# Reading a minibinder interface with a Bacillus transcriptional regulator

The starting design is a helical minibinder of 89 residues, modelled with its first helix lying across a sigma 54-interacting transcriptional regulator from Bacillus, possibly a single domain of that protein.

Target: MAKQFTKNDQPVLITGEIGTGKSRFAQEMAHSFAAQASMKYIYCPIVDEVTLQEAFTHAANHVLYLDEVSAFSIPMQHQVIRFLEDSPATKIIASSSLSLEAMSVSSSFLPELFYRLNVLHIP

Starting binder: SKERRERKRRFAALLLMFFKLIDANEDDPEIMEELESFMAENMPELYKFYEGEALSYEEILAYLEELASDEDLIEKLSEFIEEIIRKIQ

A model of the two together, with the target as the first chain:
Amino acid sequence: MAKQFTKNDQPVLITGEIGTGKSRFAQEMAHSFAAQASMKYIYCPIVDEVTLQEAFTHAANHVLYLDEVSAFSIPMQHQVIRFLEDSPATKIIASSSLSLEAMSVSSSFLPELFYRLNVLHIP
Amino acid sequence: SKERRERKRRFAALLLMFFKLIDANEDDPEIMEELESFMAENMPELYKFYEGEALSYEEILAYLEELASDEDLIEKLSEFIEEIIRKIQ
Repeated sequence: MAKQFTKNDQPVLITGEIGTGKSRFAQEMAHSFAAQASMKYIYCPIVDEVTLQEAFTHAANHVLYLDEVSAFSIPMQHQVIRFLEDSPATKIIASSSLSLEAMSVSSSFLPELFYRLNVLHIP
Repeated sequence: SKERRERKRRFAALLLMFFKLIDANEDDPEIMEELESFMAENMPELYKFYEGEALSYEEILAYLEELASDEDLIEKLSEFIEEIIRKIQ
């Protein structure tokens, strides 16, 4: 039975290799459009804990997009877990070019966060 | 309105998923043909921008605003994304 990736509040995890950049400008345009639509976009490699917490405040009960979530430090991963517990109505979309499963085995990514994000997986 | 904002939000999320699928499948010519054909047929000005045609950033954002009001397109995009996901599972 087909899953409903686009019509519910369950988290979506998108995995896959980093592209060659042909879609890069189109992706940046989509991010700008999302900002106008009150969707919160986070590029995880460059965000600190304070900025992440402020983003959570703005994203509650809306849509939060976490781009390259594998880049979060362990403390920041714990912040995401707490946010998911505190704001279950928020739609979470996460992406990772790295294997979160492999990182969980090596203790670089929390297994609890992986399992919470890996509900509707887009390979 | 609240309804319009939610429709825009859903469309924005679908667009981000769509372009992530393009990124993830760049080495699969059959999937890429389906993705690019869908964009060209249903969102032709976005396809032109994606192909590198000289559209201003502001023009393409205005175009997306128009698309976000098209409920039939949004549903078609959603169903297409789910179809692609099933194929690559």

Binder helices 1, 3 and 4 surround the target helix bearing M29 and F33, while helix 5 reaches both ends of the target chain. All structures and binding effects here are computed, and however plausible, remain unmeasured. Each candidate is compared with the parent sequence, the best design so far.

## F to L at position 11

Q: In the model, does this mutation tighten or loosen the complex?

A: Neither, so the parent stays. Leucine in helix 1 rests against target F33 as phenylalanine does, suggesting the ring is dispensable. Binder K20 loses its salt bridge to target D67.

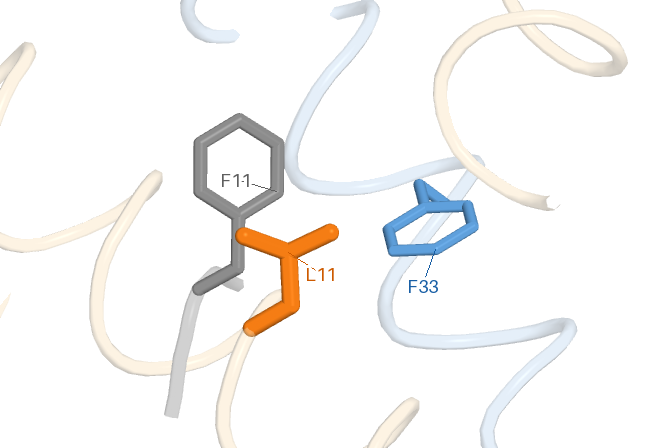
F to L at position 11 beside target F33, with the old side chain gray, the new orange and target residues blue. The close-ups each come from a single predicted structure, whose polar contacts are dashed; the text goes by what most predictions agree on, which may be fewer bonds.

## Y to F at position 57

Q: Does this candidate retain, exceed or fall short of the parent's predicted binding?

A: It retains it, and the parent stays. Without the hydroxyl, this helix 4 residue loses hydrogen bonds to target S32 and the E28 and M29 backbone, but still lies against M29 and S32.

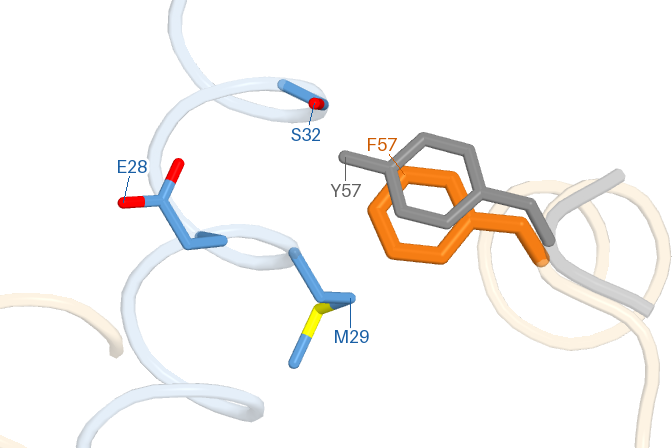
Y to F at position 57, with target E28, M29 and S32.

## L to F at position 46

Q: Is this mutation predicted to hurt binding?

A: No, it is essentially neutral and is not kept. The larger helix 3 side chain touches target A26 as well as M29, without evident benefit.

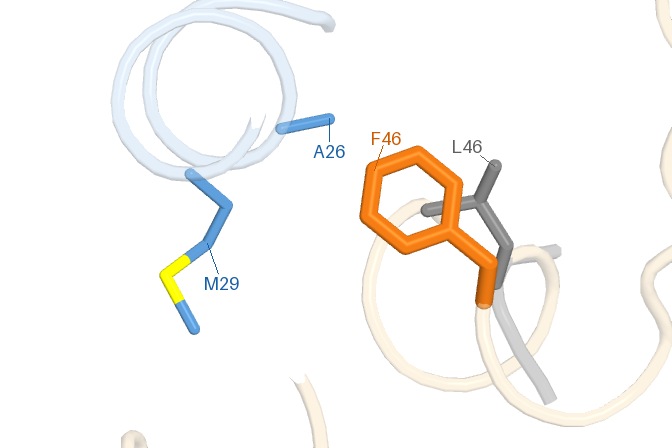
L to F at position 46, with target A26 and M29.

## E to D at position 65

Q: Does the modelled complex tighten or loosen?

A: Neither, and the parent stays. Glutamate in helix 4 only grazes target F33 and Q36, and aspartate grazes F33. Binder R9 and K20 lose their bonds to target H62 and D67, apparently at little cost.

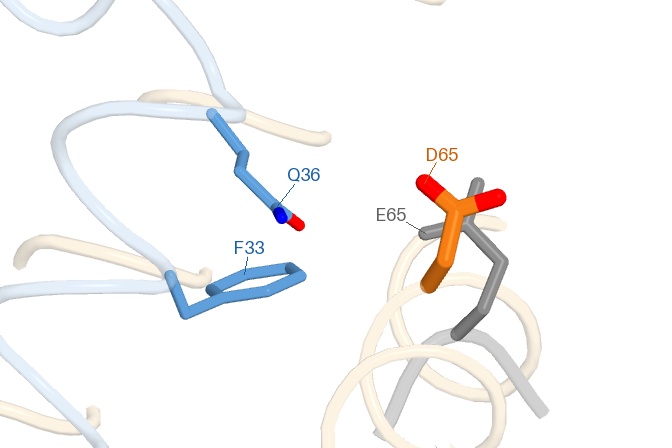
E to D at position 65, with target F33 and Q36.

## R to L at position 5, K to N at position 8, K to T at position 20

Q: How does predicted binding compare with the parent's?

A: It falls short, and the candidate is dropped. In the parent's helix 1, R5 hydrogen-bonds to target S38, K8 touches target F33 and A37, and K20 pairs with target D67. Shorter, uncharged replacements might miss these partners, but no reliable pose emerges to show which matters.

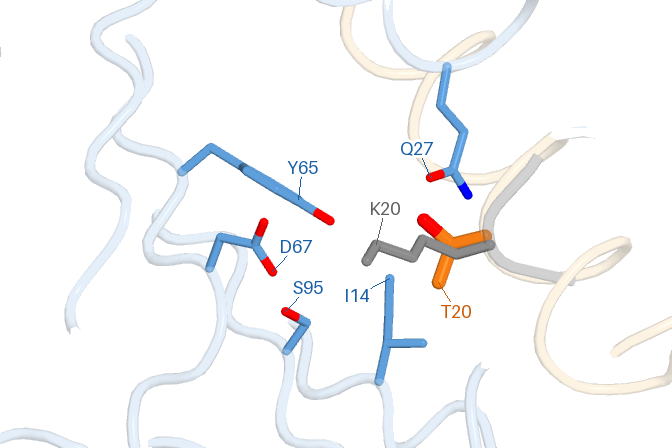
K to T at position 20, with target I14, Y65 and D67.

## A to K at position 24, Q to I at position 89

Q: Should we expect binding to suffer?

A: No, the pair is predicted to help and joins the parent sequence. Alanine in helix 1 scarcely reaches target P123, whereas lysine lies along target I14 and T15 and hydrogen-bonds to the T15 and P123 backbone. The binder's last residue trades a hydrogen bond to the target H121 backbone for nonpolar contact with P123. Either mutation could be responsible.

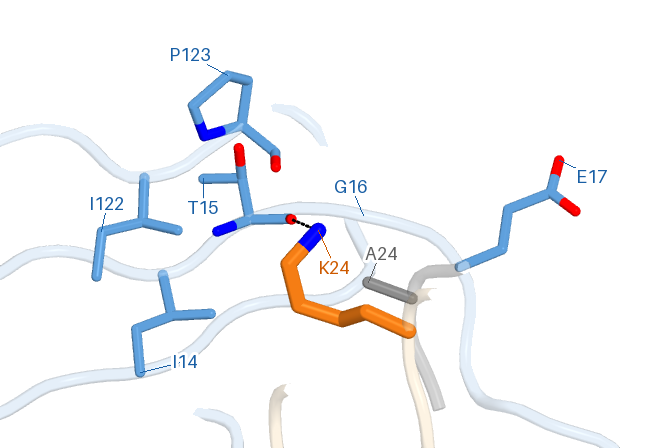
A to K at position 24, with target I14, T15 and P123.

## Y to F at position 57, on the new parent

Q: Is the computed complex tighter or looser?

A: Neither, so tyrosine stays. Here it touches target M29, while phenylalanine touches M29 and S32. Again the hydroxyl appears optional.

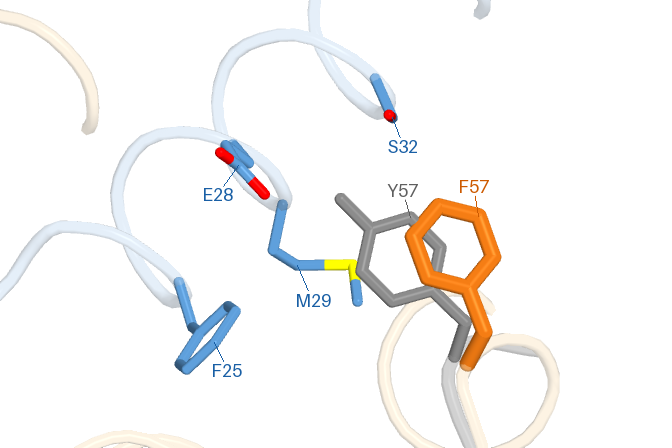
Y to F at position 57, with target M29 and S32.

## E to I at position 26, I to F at position 60

Q: Does this candidate retain, exceed or fall short of the parent's predicted binding?

A: It falls far short and is discarded, with no dependable pose. Binder E26, in a loop, hydrogen-bonds to target T20 and the T20 and G21 backbone, which an isoleucine side chain cannot do. Phenylalanine in helix 4 might also crowd target M29, which I60 touches. The effects cannot be separated.

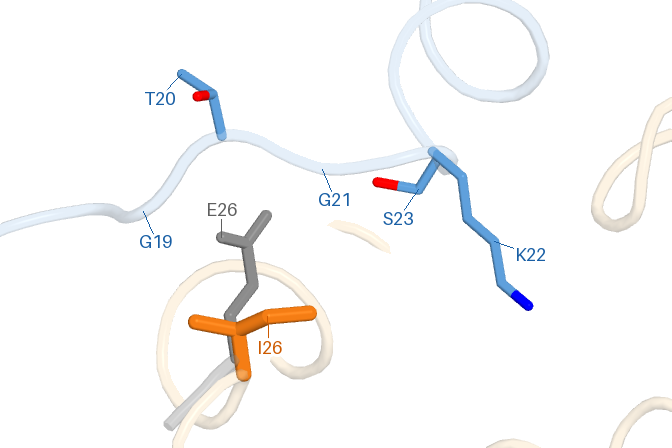
E to I at position 26, with target G19, T20 and G21.

## E to Q at position 82

Q: Does this mutation hurt binding in the model?

A: Yes, severely; the pose becomes uncertain and the parent stays. Binder E82, in helix 5, hydrogen-bonds to target T6 and the F5 and T6 backbone. Glutamine is similar in size but uncharged, with one accepting oxygen replaced by a donor, so the carboxylate probably matters.

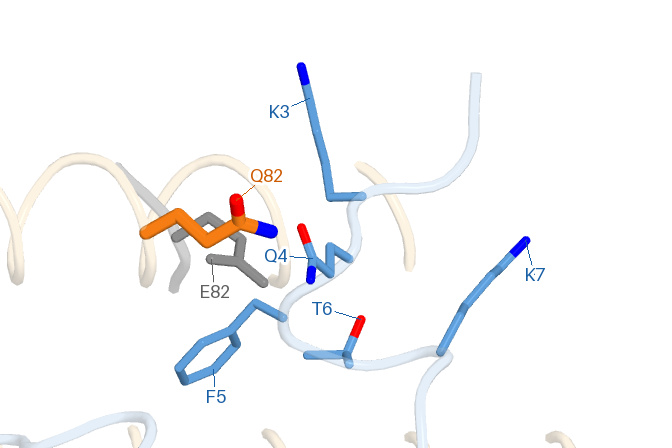
E to Q at position 82, with target Q4, F5 and T6.

## E to V at position 82

Q: Does valine tighten or loosen the predicted complex?

A: It loosens it greatly and is rejected, with no trustworthy placement. Its side chain can make none of glutamate's hydrogen bonds to target F5 and T6. Both replacements thus point to the carboxylate.

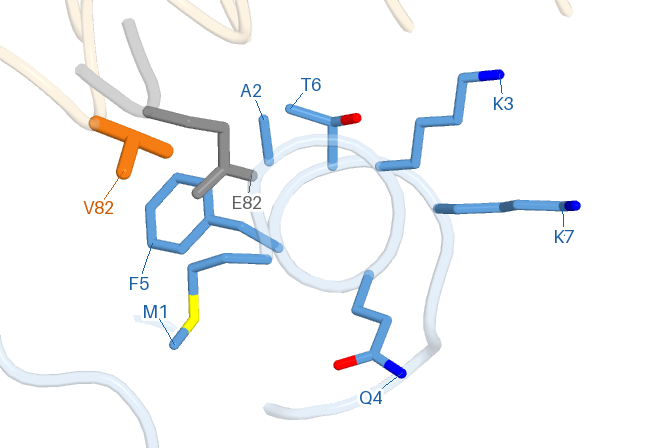
E to V at position 82, with target Q4, F5 and T6.

## R to Q at position 9

Q: Where does this candidate stand against the parent in predicted binding?

A: It exceeds the parent and replaces it. Arginine in helix 1 touches target A37 and hydrogen-bonds to H62. Glutamine instead bonds to the target's A37 and S38 backbone and nestles against M39. A compact amide that donates hydrogen bonds seems to suit this helix end.

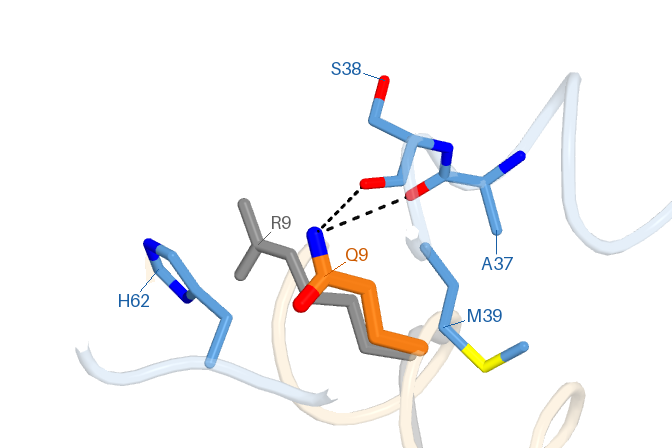
R to Q at position 9, with target A37, S38, M39 and H62.

## R to Q at position 5, K to R at position 8, I to A at position 60

Q: Is binding expected to suffer?

A: No, the model favors the trio, which is carried forward. Neither residue at binder position 5 makes steady contact here. R8 keeps lysine's contact with target A37 and bond to the Q36 backbone, but leaves F33. A60 still touches target M29. Binder L16 and A68 gain contact with target Y41 and F33 respectively, suggesting slight resettling, though no single mutation can be credited.

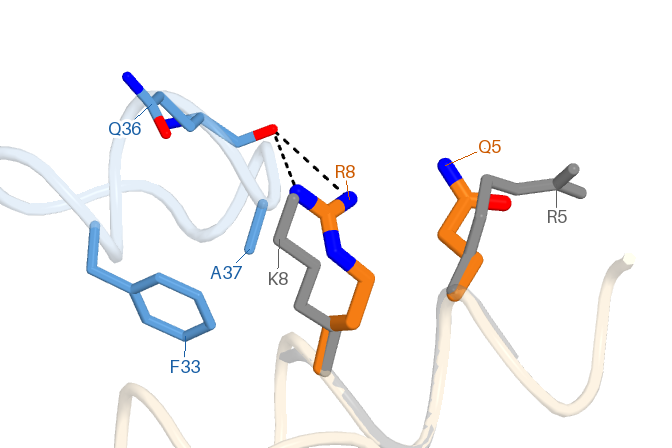
K to R at position 8 and R to Q at position 5, with target F33, Q36 and A37.

## R to D at position 10

Q: In the model, does the complex tighten or loosen?

A: It tightens, giving a new parent. Arginine in helix 1 only brushes target T6 and the like-charged K7. Aspartate hydrogen-bonds to target H62, which binder E6 now touches too, while binder Q9 loses a bond to it. The new bond and relief of repulsion may both contribute.

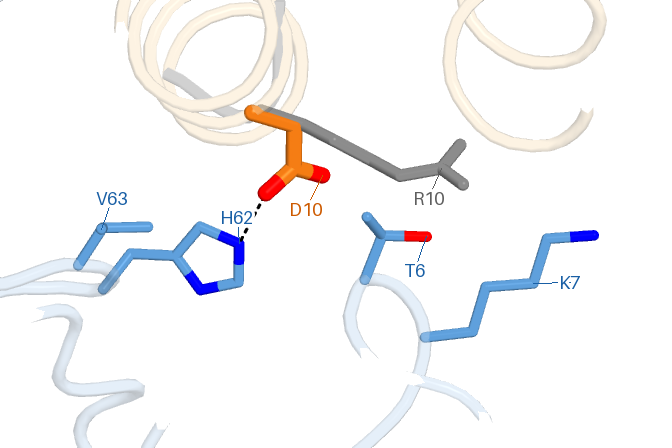
R to D at position 10, with target T6, K7 and H62.

## Q to E at position 9

Q: Does glutamate retain, exceed or fall short of the parent's predicted binding?

A: It falls short, so glutamine stays. The carboxylate cannot donate to backbone carbonyls, which may explain the lost bonds to target A37 and S38. It bonds to target H62 instead, and binder E6 and D10 lose that partner.

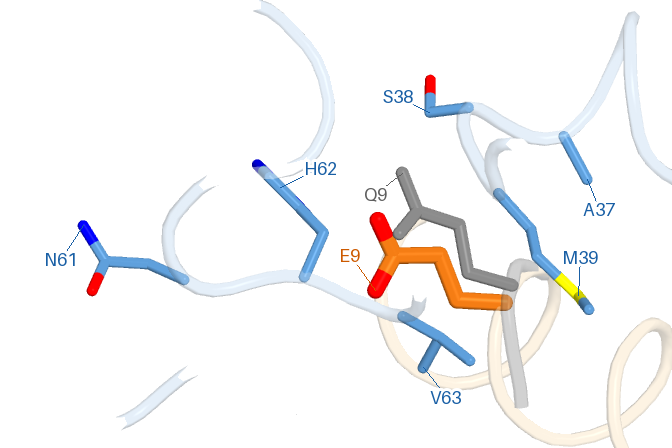
Q to E at position 9, with target A37, S38 and H62.

## F to M at position 11, L to V at position 16, I to F at position 89

Q: Are these mutations predicted to hurt binding?

A: Yes, badly, and none is kept. In the parent, F11 touches target F33, L16 fits among target A30, H31, Y41 and Y65, and I89 meets target F5 and P123. Shorter valine might leave a gap, but without a credible pose or separate tests, the cause remains open.

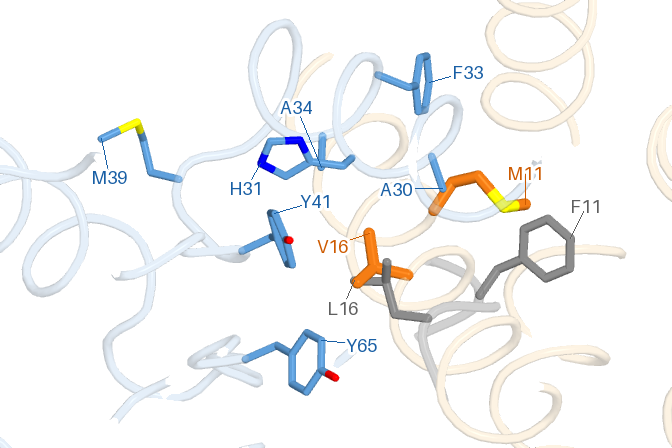
L to V at position 16 and F to M at position 11, with target A30, F33, Y41 and Y65.

## R to K at position 8, K to R at position 24

Q: Do these mutations tighten or loosen the computed complex?

A: They loosen it greatly, and the parent stays. Binder K8 touches target F33 and A37 but lacks arginine's bond to the Q36 backbone. Binder R24 leaves target I14, T15 and P123 for the G16 and E17 backbone and a salt bridge with E68. Binder contacts with target H62 also disappear. Preserving charge seems insufficient, though neither mutation is isolated.

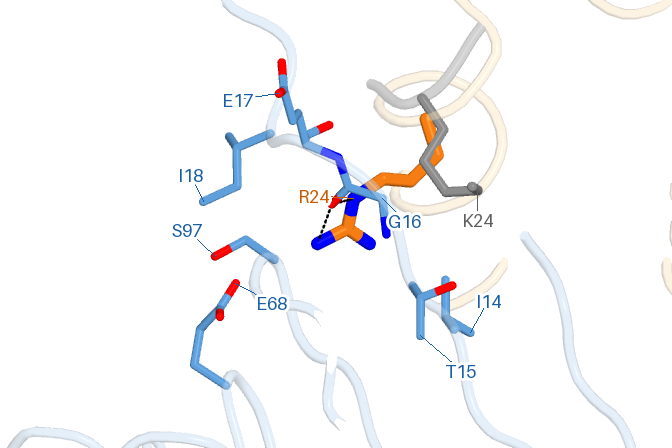
K to R at position 24, with target I14, T15, G16, E17 and E68.

## The resulting design and what the target wants

The best design carries Q5, R8, Q9, D10, K24, A60 and I89. It is predicted to bind far better than the start, with a confidently modelled interface.

Final binder: SKERQERRQDFAALLLMFFKLIDKNEDDPEIMEELESFMAENMPELYKFYEGEALSYEEALAYLEELASDEDLIEKLSEFIEEIIRKII

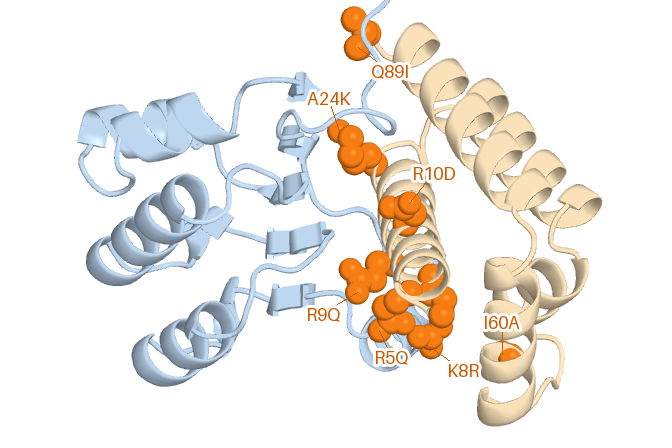
The final complex, with the target pale blue, the binder pale orange and side chains that differ from the start as orange spheres.

The predictions favor a nonpolar core around target A26, A30, M29 and F33, supplied by binder positions including 11, 16, 19, 49, 57, 61 and 64. Leucine serves at 11 and phenylalanine at 57, while extra bulk at 46 adds nothing evident.

Around that core, they favor precisely placed polar groups on the binder: glutamate at 82 for target F5 and T6, glutamine at 9 for the A37 and S38 backbone, and aspartate at 10 for H62. Binder K24, E26 and L16 also look worth keeping, as do R8, A60 and I89, though all were tested only in combinations.

The models argue against removing the carboxylate at binder position 82, placing one at 9, or keeping arginine at 10 near target K7. They also caution against assuming that a similar side chain will reach the same partners.